# Tuning a nanobody against Npun_R3866

The target is the putative regulatory protein Npun_R3866 from Nostoc punctiforme.

Target sequence: MEIQLINIGFGNIVSANRVVAIVSPESAPIKRIITDARDRGQLIDATYGRRTRAVIITDSSHVILSAIQPETVANRFVISRDHQTVDN

Starting nanobody, numbered sequentially along its chain: DVQLVESGGGLVQAGGSLGLSCAASGTTIRRQIMGWYRQAPGKQREMVATSFLSTHTDYADSAKGRFTISRDNAKNTVYLQMNSLKPEDTAVYYCNYARLGIGRPVQEYWGQGTQVTVSS

Co-folded model of the target and the binder:
Amino acid sequence: MEIQLINIGFGNIVSANRVVAIVSPESAPIKRIITDARDRGQLIDATYGRRTRAVIITDSSHVILSAIQPETVANRFVISRDHQTVDN
Amino acid sequence: DVQLVESGGGLVQAGGSLGLSCAASGTTIRRQIMGWYRQAPGKQREMVATSFLSTHTDYADSAKGRFTISRDNAKNTVYLQMNSLKPEDTAVYYCNYARLGIGRPVQEYWGQGTQVTVSS
């Protein structure tokens, strides 16, 4: 079992194999997931007050908001799986 | 091709119960958002219940405490148990499947609907 970590800003990390989705916040199903995660205390806001561009959903039911576009976050996900090195 | 087939609709008296099911084919539902929506005559389609993983379950206020969404991943099927039915629950009920991706837009699919009629 290989654990790959993705830096998602402000010192937070997420295991790449725990990510279920990286999507935009536009659709109604995604907005409902954000609201539910907030109500359950499982929402991580990594936007620093900037506009939300990506919603990262994990299989542990945590939801992470990012100001980085979904495609860019997804590329970090792919790169992390291909190049498992210490990023600093 | 993704197909969703609802079943279990029918006529029931107020206060009664009815169970709906939605069988999915051409995909697996395990890590996707499943939902039930309804549309009464002359009204907009509205969310009734959604399910995602074991912890993301959401209900419309009108459904809370009366309706339960559940899923059986082995049968690739989602269910809606409806108890304490009221005439206002009369509608066509639609199964919804929202496919999630990694850096891709969410894609939604809909069933053809099943009629639920609650008589007073």

All structures and outcomes here are computed predictions, and none has been tested by experiment.

## Trial 1: R31V

The binder's R31, in CDR1, rests against target V20 and forms a salt bridge with D59. How does R31V rate as a change to binding?

Harmful, the prediction says, so the starting design stands. Valine still touches V20 but cannot pair with D59, and the missing charge pair probably explains the loss.

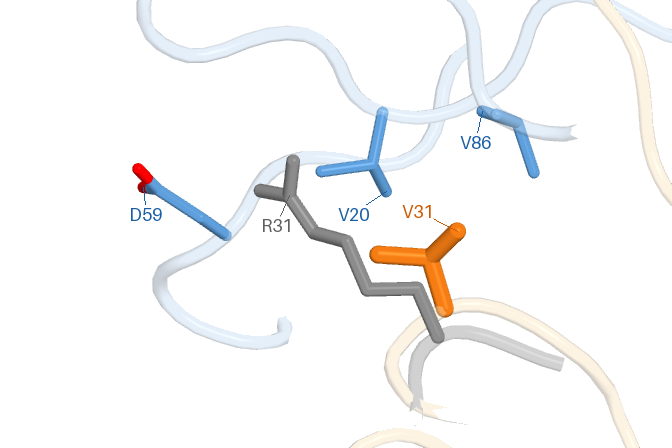
R31V near target V20, D59 and V86, with the old side chain gray, the new one orange and the target's residues blue. These views use one predicted model apiece and draw its polar contacts as dashes; some don't hold up in repeat predictions, and the text doesn't count them.

## Trial 2: V106I

In CDR3, V106 lies against target V23 and I30. Will the target be bound less tightly after V106I?

No, more tightly, as modelled, making this the best design so far. Isoleucine touches I30, while binder I102 loses contact with target A21. These contacts do not explain the gain, though the extra carbon may fill the nonpolar site better.

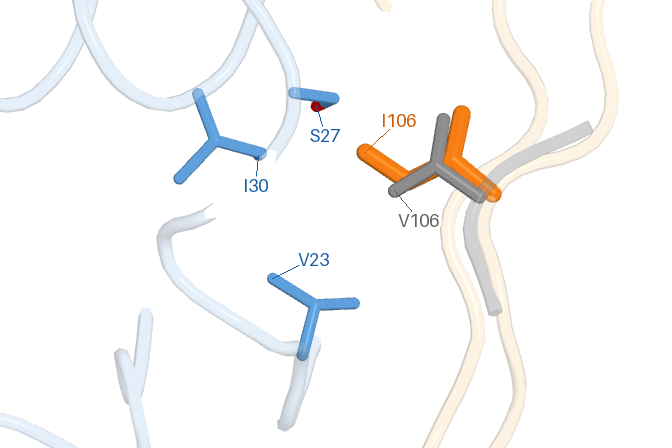
V106I beside target V23, S27 and I30.

## Trial 3: L53Y

L53 in CDR2 touches target D59 and S61. Is L53Y favourable or unfavourable for binding?

Unfavourable, by prediction, and leucine stays. Tyrosine keeps D59 but leaves S61, which also loses its hydrogen bond with binder T55. Although binder I102 regains target A21, the larger ring seems to unsettle CDR2.

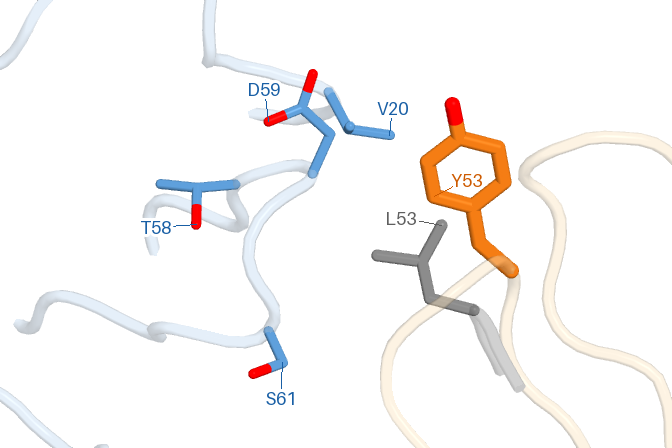
L53Y with target V20, T58, D59 and S61.

## Trial 4: I106F

The binder's new I106 sits against target I30. What does I106F do for binding?

It is predicted to do considerable harm, so isoleucine remains. Phenylalanine reaches target S27 and P29 as well as I30, but touching more need not mean fitting better. A broad, rigid ring may be the wrong shape here.

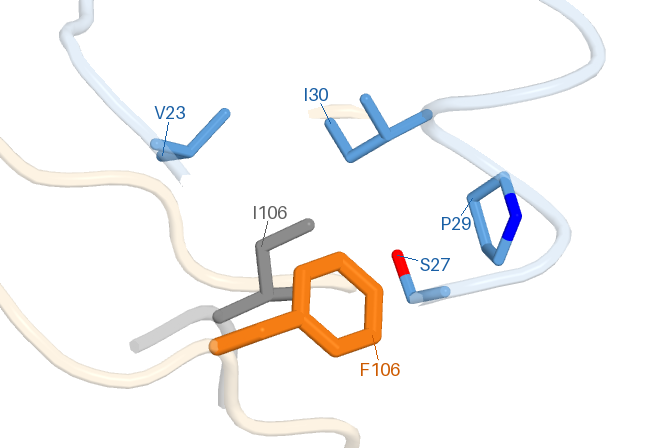
I106F among target V23, S27, P29 and I30.

## Trial 5: A98V

A98 in CDR3 has no consistent contact with the target in the best design so far. Does A98V loosen binding?

No, the computed binding is tighter, and the substitution is carried forward with V106I. Valine meets target P29, suggesting that its added methyl groups close a small gap beside the nonpolar proline ring.

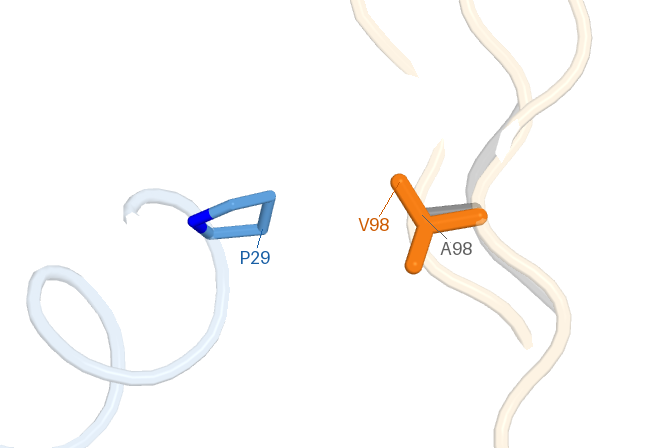
A98V next to target P29.

## Trial 6: G101S

The backbone of G101 in CDR3 hydrogen-bonds to the backbone of target I22. Does G101S help or hurt?

Neither; it looks neutral in the prediction, and glycine is kept. The backbone bond survives, and binder I102 picks up target F77. A small side chain apparently fits without adding much.

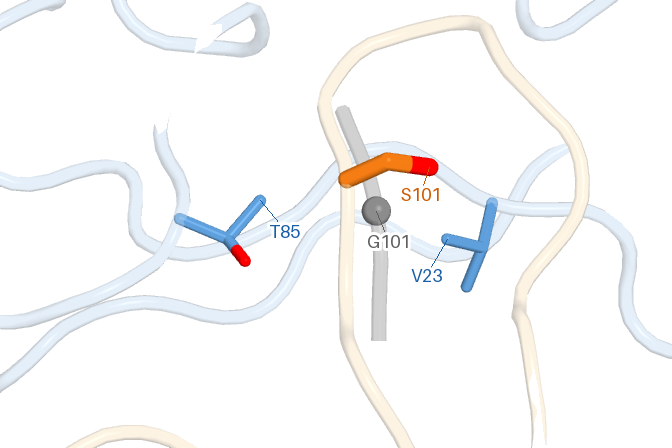
G101S near target V23 and T85.

## Trial 7: L100Y

L100 in CDR3 leans on target A21. How would you rate L100Y?

Very harmful to predicted binding, so it is dropped. Tyrosine spreads across target V20, A21 and I57, while binder F52 loses I57 and binder T55 loses its hydrogen bond to target S61. The ring may intrude on space that CDR2 needs.

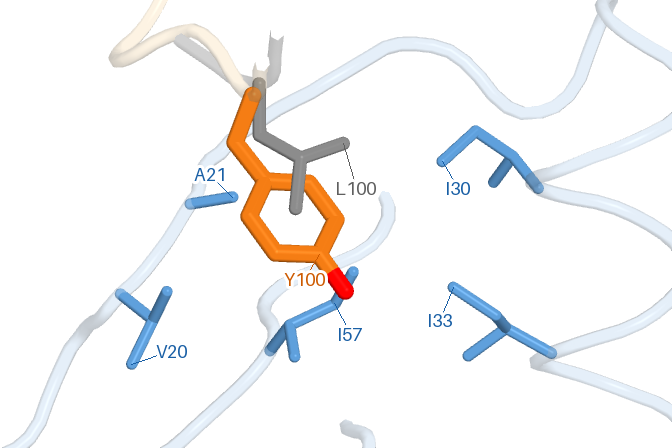
L100Y with target V20, A21, I30, I33 and I57.

## Trial 8: I33L

The binder's I33, in CDR1, touches the target's own I33. Will the target be held less tightly after I33L in the binder?

Yes, weaker binding is expected, and isoleucine stays. Leucine keeps the same partner, but the hydrogen bond to target S61 passes from binder T55 to H56, and binder I106 gains target P29. Moving the side chain's branch point may spoil a close fit, though the contacts give no clear cause.

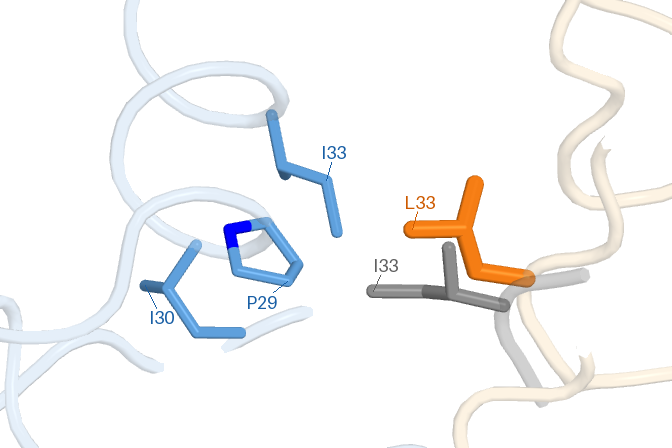
Binder I33L facing target P29, I30 and I33.

## Trial 9: F52I

F52 in CDR2 covers target I33 and I57. Does F52I work for or against binding?

Against it, as computed, so phenylalanine is retained. Isoleucine only grazes target I33, D36 and S61. New contacts elsewhere, including binder L100 with target I57, apparently cannot replace the ring's reach across this hydrophobic patch.

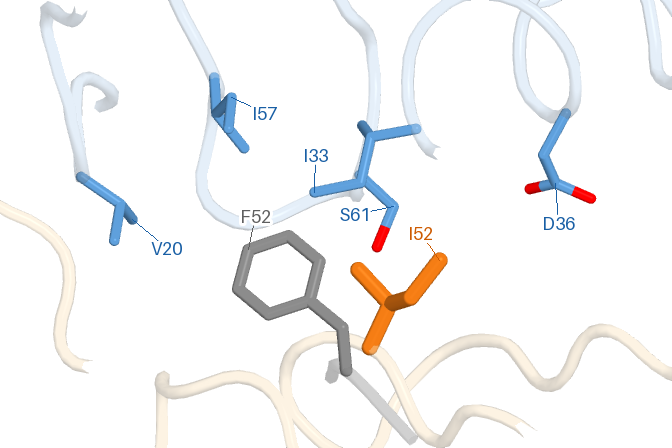
F52I with target V20, I33, D36, I57 and S61.

## Trial 10: I106Y

In the best design so far, binder I106 nestles among target V23, S27 and I30. What is the verdict on I106Y?

The prediction is that it is severely harmful, and it is discarded. This variant cannot be placed reliably on the target, so its contacts are unknown. Together with the phenylalanine result, it suggests that the site accommodates aromatic rings poorly.

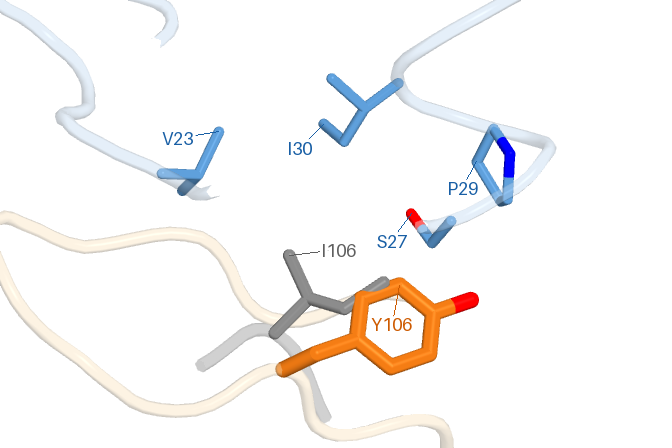
I106Y with target V23, S27, P29 and I30.

## Trial 11: E108V

E108 in CDR3 only brushes target P29. Is binding weaker after E108V?

No, it is modelled as about equally tight, and glutamate stays. Valine makes no lasting contact with the target, so this position probably contributes little with either residue.

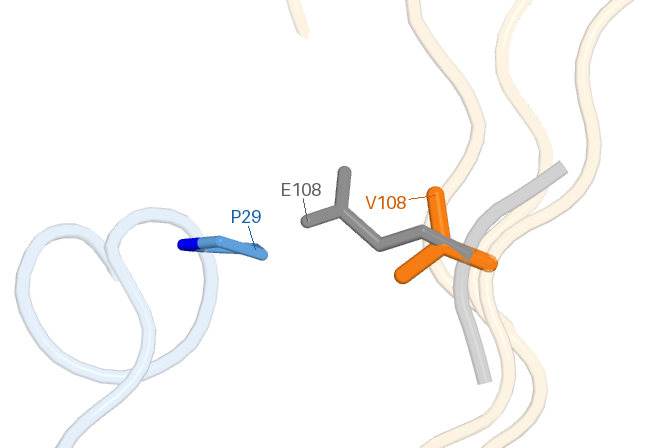
E108V near target P29.

## Trial 12: I106V

I106V restores the binder's original valine where isoleucine touches target V23, S27 and I30. Is the reversal favourable or unfavourable?

Unfavourable for predicted binding, so I106 remains. Valine holds V23 and I30 but misses S27, while binder H56 gains contact with target S61. In agreement with trial 2, isoleucine seems to offer useful reach without the bulk of a ring.

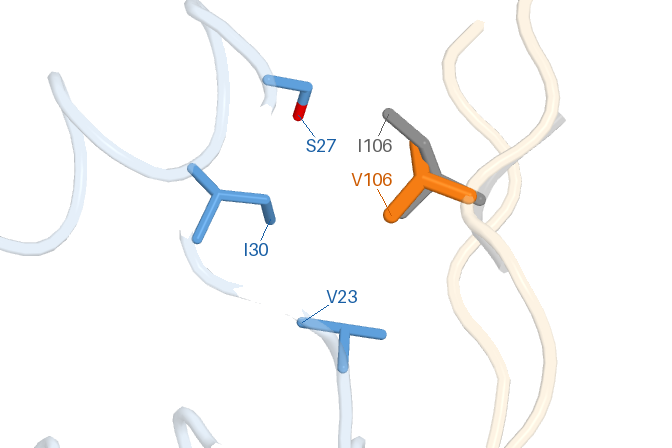
I106V beside target V23, S27 and I30.

## Trial 13: G101V

Binder G101 still pairs with target I22, backbone to backbone. How does G101V rate?

Strongly harmful, as modelled, and glycine is kept. The backbone bond persists, but binder F52 loses target I33, and the hydrogen bond to target S61 moves from binder T55 to H56. Since serine is tolerated, valine's branched bulk may strain the loop and disturb the wider interface.

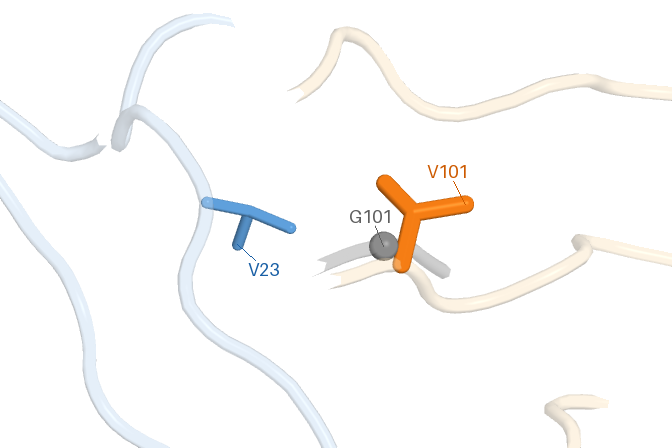
G101V next to target V23.

## Trial 14: T50D

T50 in CDR2 makes only glancing contact with target R32. Will T50D weaken the hold on the target?

No, a tighter hold is predicted, and this becomes the best design so far. Aspartate forms a salt bridge with R32, and binder H56 now rests against that arginine too. Giving the positive charge a negative partner is the likely benefit.

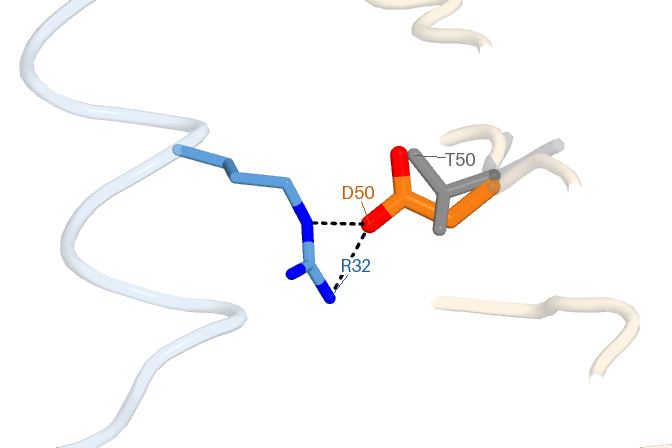
T50D facing target R32.

## Trial 15: I102V

I102 in CDR3 contacts target I22 and A74. Is I102V good or bad for binding?

Neither; the computed result is about the same, and isoleucine stays. Valine keeps I22 and trades A74 for target F77, so one nonpolar contact may offset another.

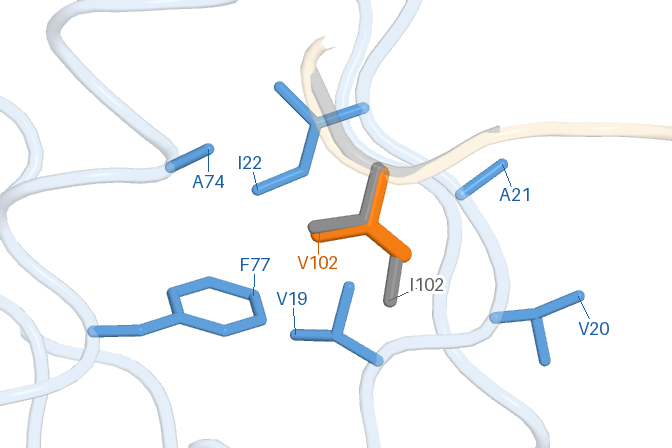
I102V among target V19, V20, A21, I22, A74 and F77.

## Trial 16: I33H

Binder I33 still makes its hydrophobic contact with target I33. How should I33H in the binder be judged?

As very harmful to predicted binding, so it is not adopted. Histidine loses that contact and merely skims target R32, and the binder shifts on the target. Binder M47 and H56 come away from R32, and binder D58 ends up near the like-charged target D36. A polar ring probably suits this spot poorly, given that even leucine falls short.

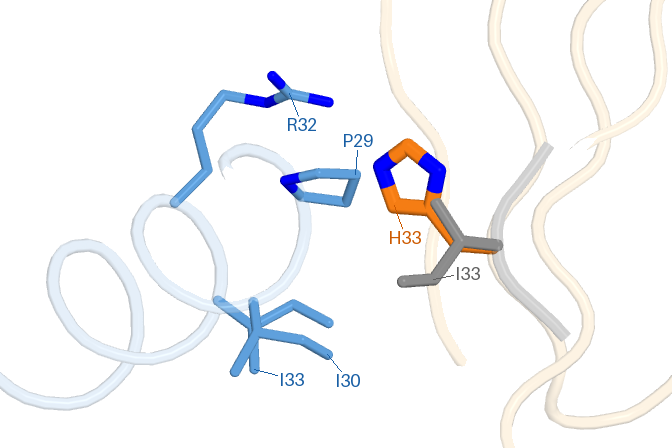
Binder I33H with target P29, I30, R32 and I33.

## The final design

The best design overall carries T50D/A98V/V106I. It is predicted to bind far better than the starting nanobody, and its interface is modelled with confidence.

Final sequence: DVQLVESGGGLVQAGGSLGLSCAASGTTIRRQIMGWYRQAPGKQREMVADSFLSTHTDYADSAKGRFTISRDNAKNTVYLQMNSLKPEDTAVYYCNYVRLGIGRPIQEYWGQGTQVTVSS

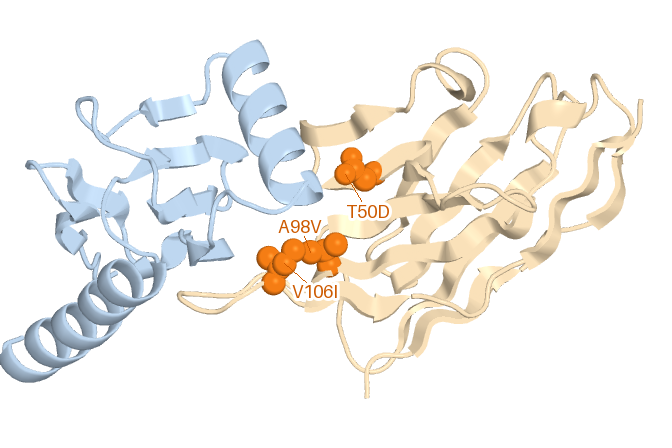
The final complex, with the target pale blue, the binder pale orange and the T50D/A98V/V106I side chains as orange spheres.

## What this target wants

The predictions favour closely fitted nonpolar side chains: binder I33 on target I33, aromatic F52 across target I33 and I57, V98 on target P29, L100 on target A21, and I106 by target V23. They also favour complementary charges, with binder R31 meeting target D59 and binder D50 meeting target R32, which the framework's Y37 and M47 also contact. Binder G101 and G103 bond to the backbone of target I22, while binder T55 and H56 hydrogen-bond to target S61 and D36, respectively.

In the binder, serine at 101 and valine at 102 or 108 appear tolerated without gain. The predictions argue against tyrosine at 53 or 100, aromatic rings or the shorter valine at 106, valine at 101, and leucine or histidine at 33, as well as giving up the charge at 31 or the ring at 52.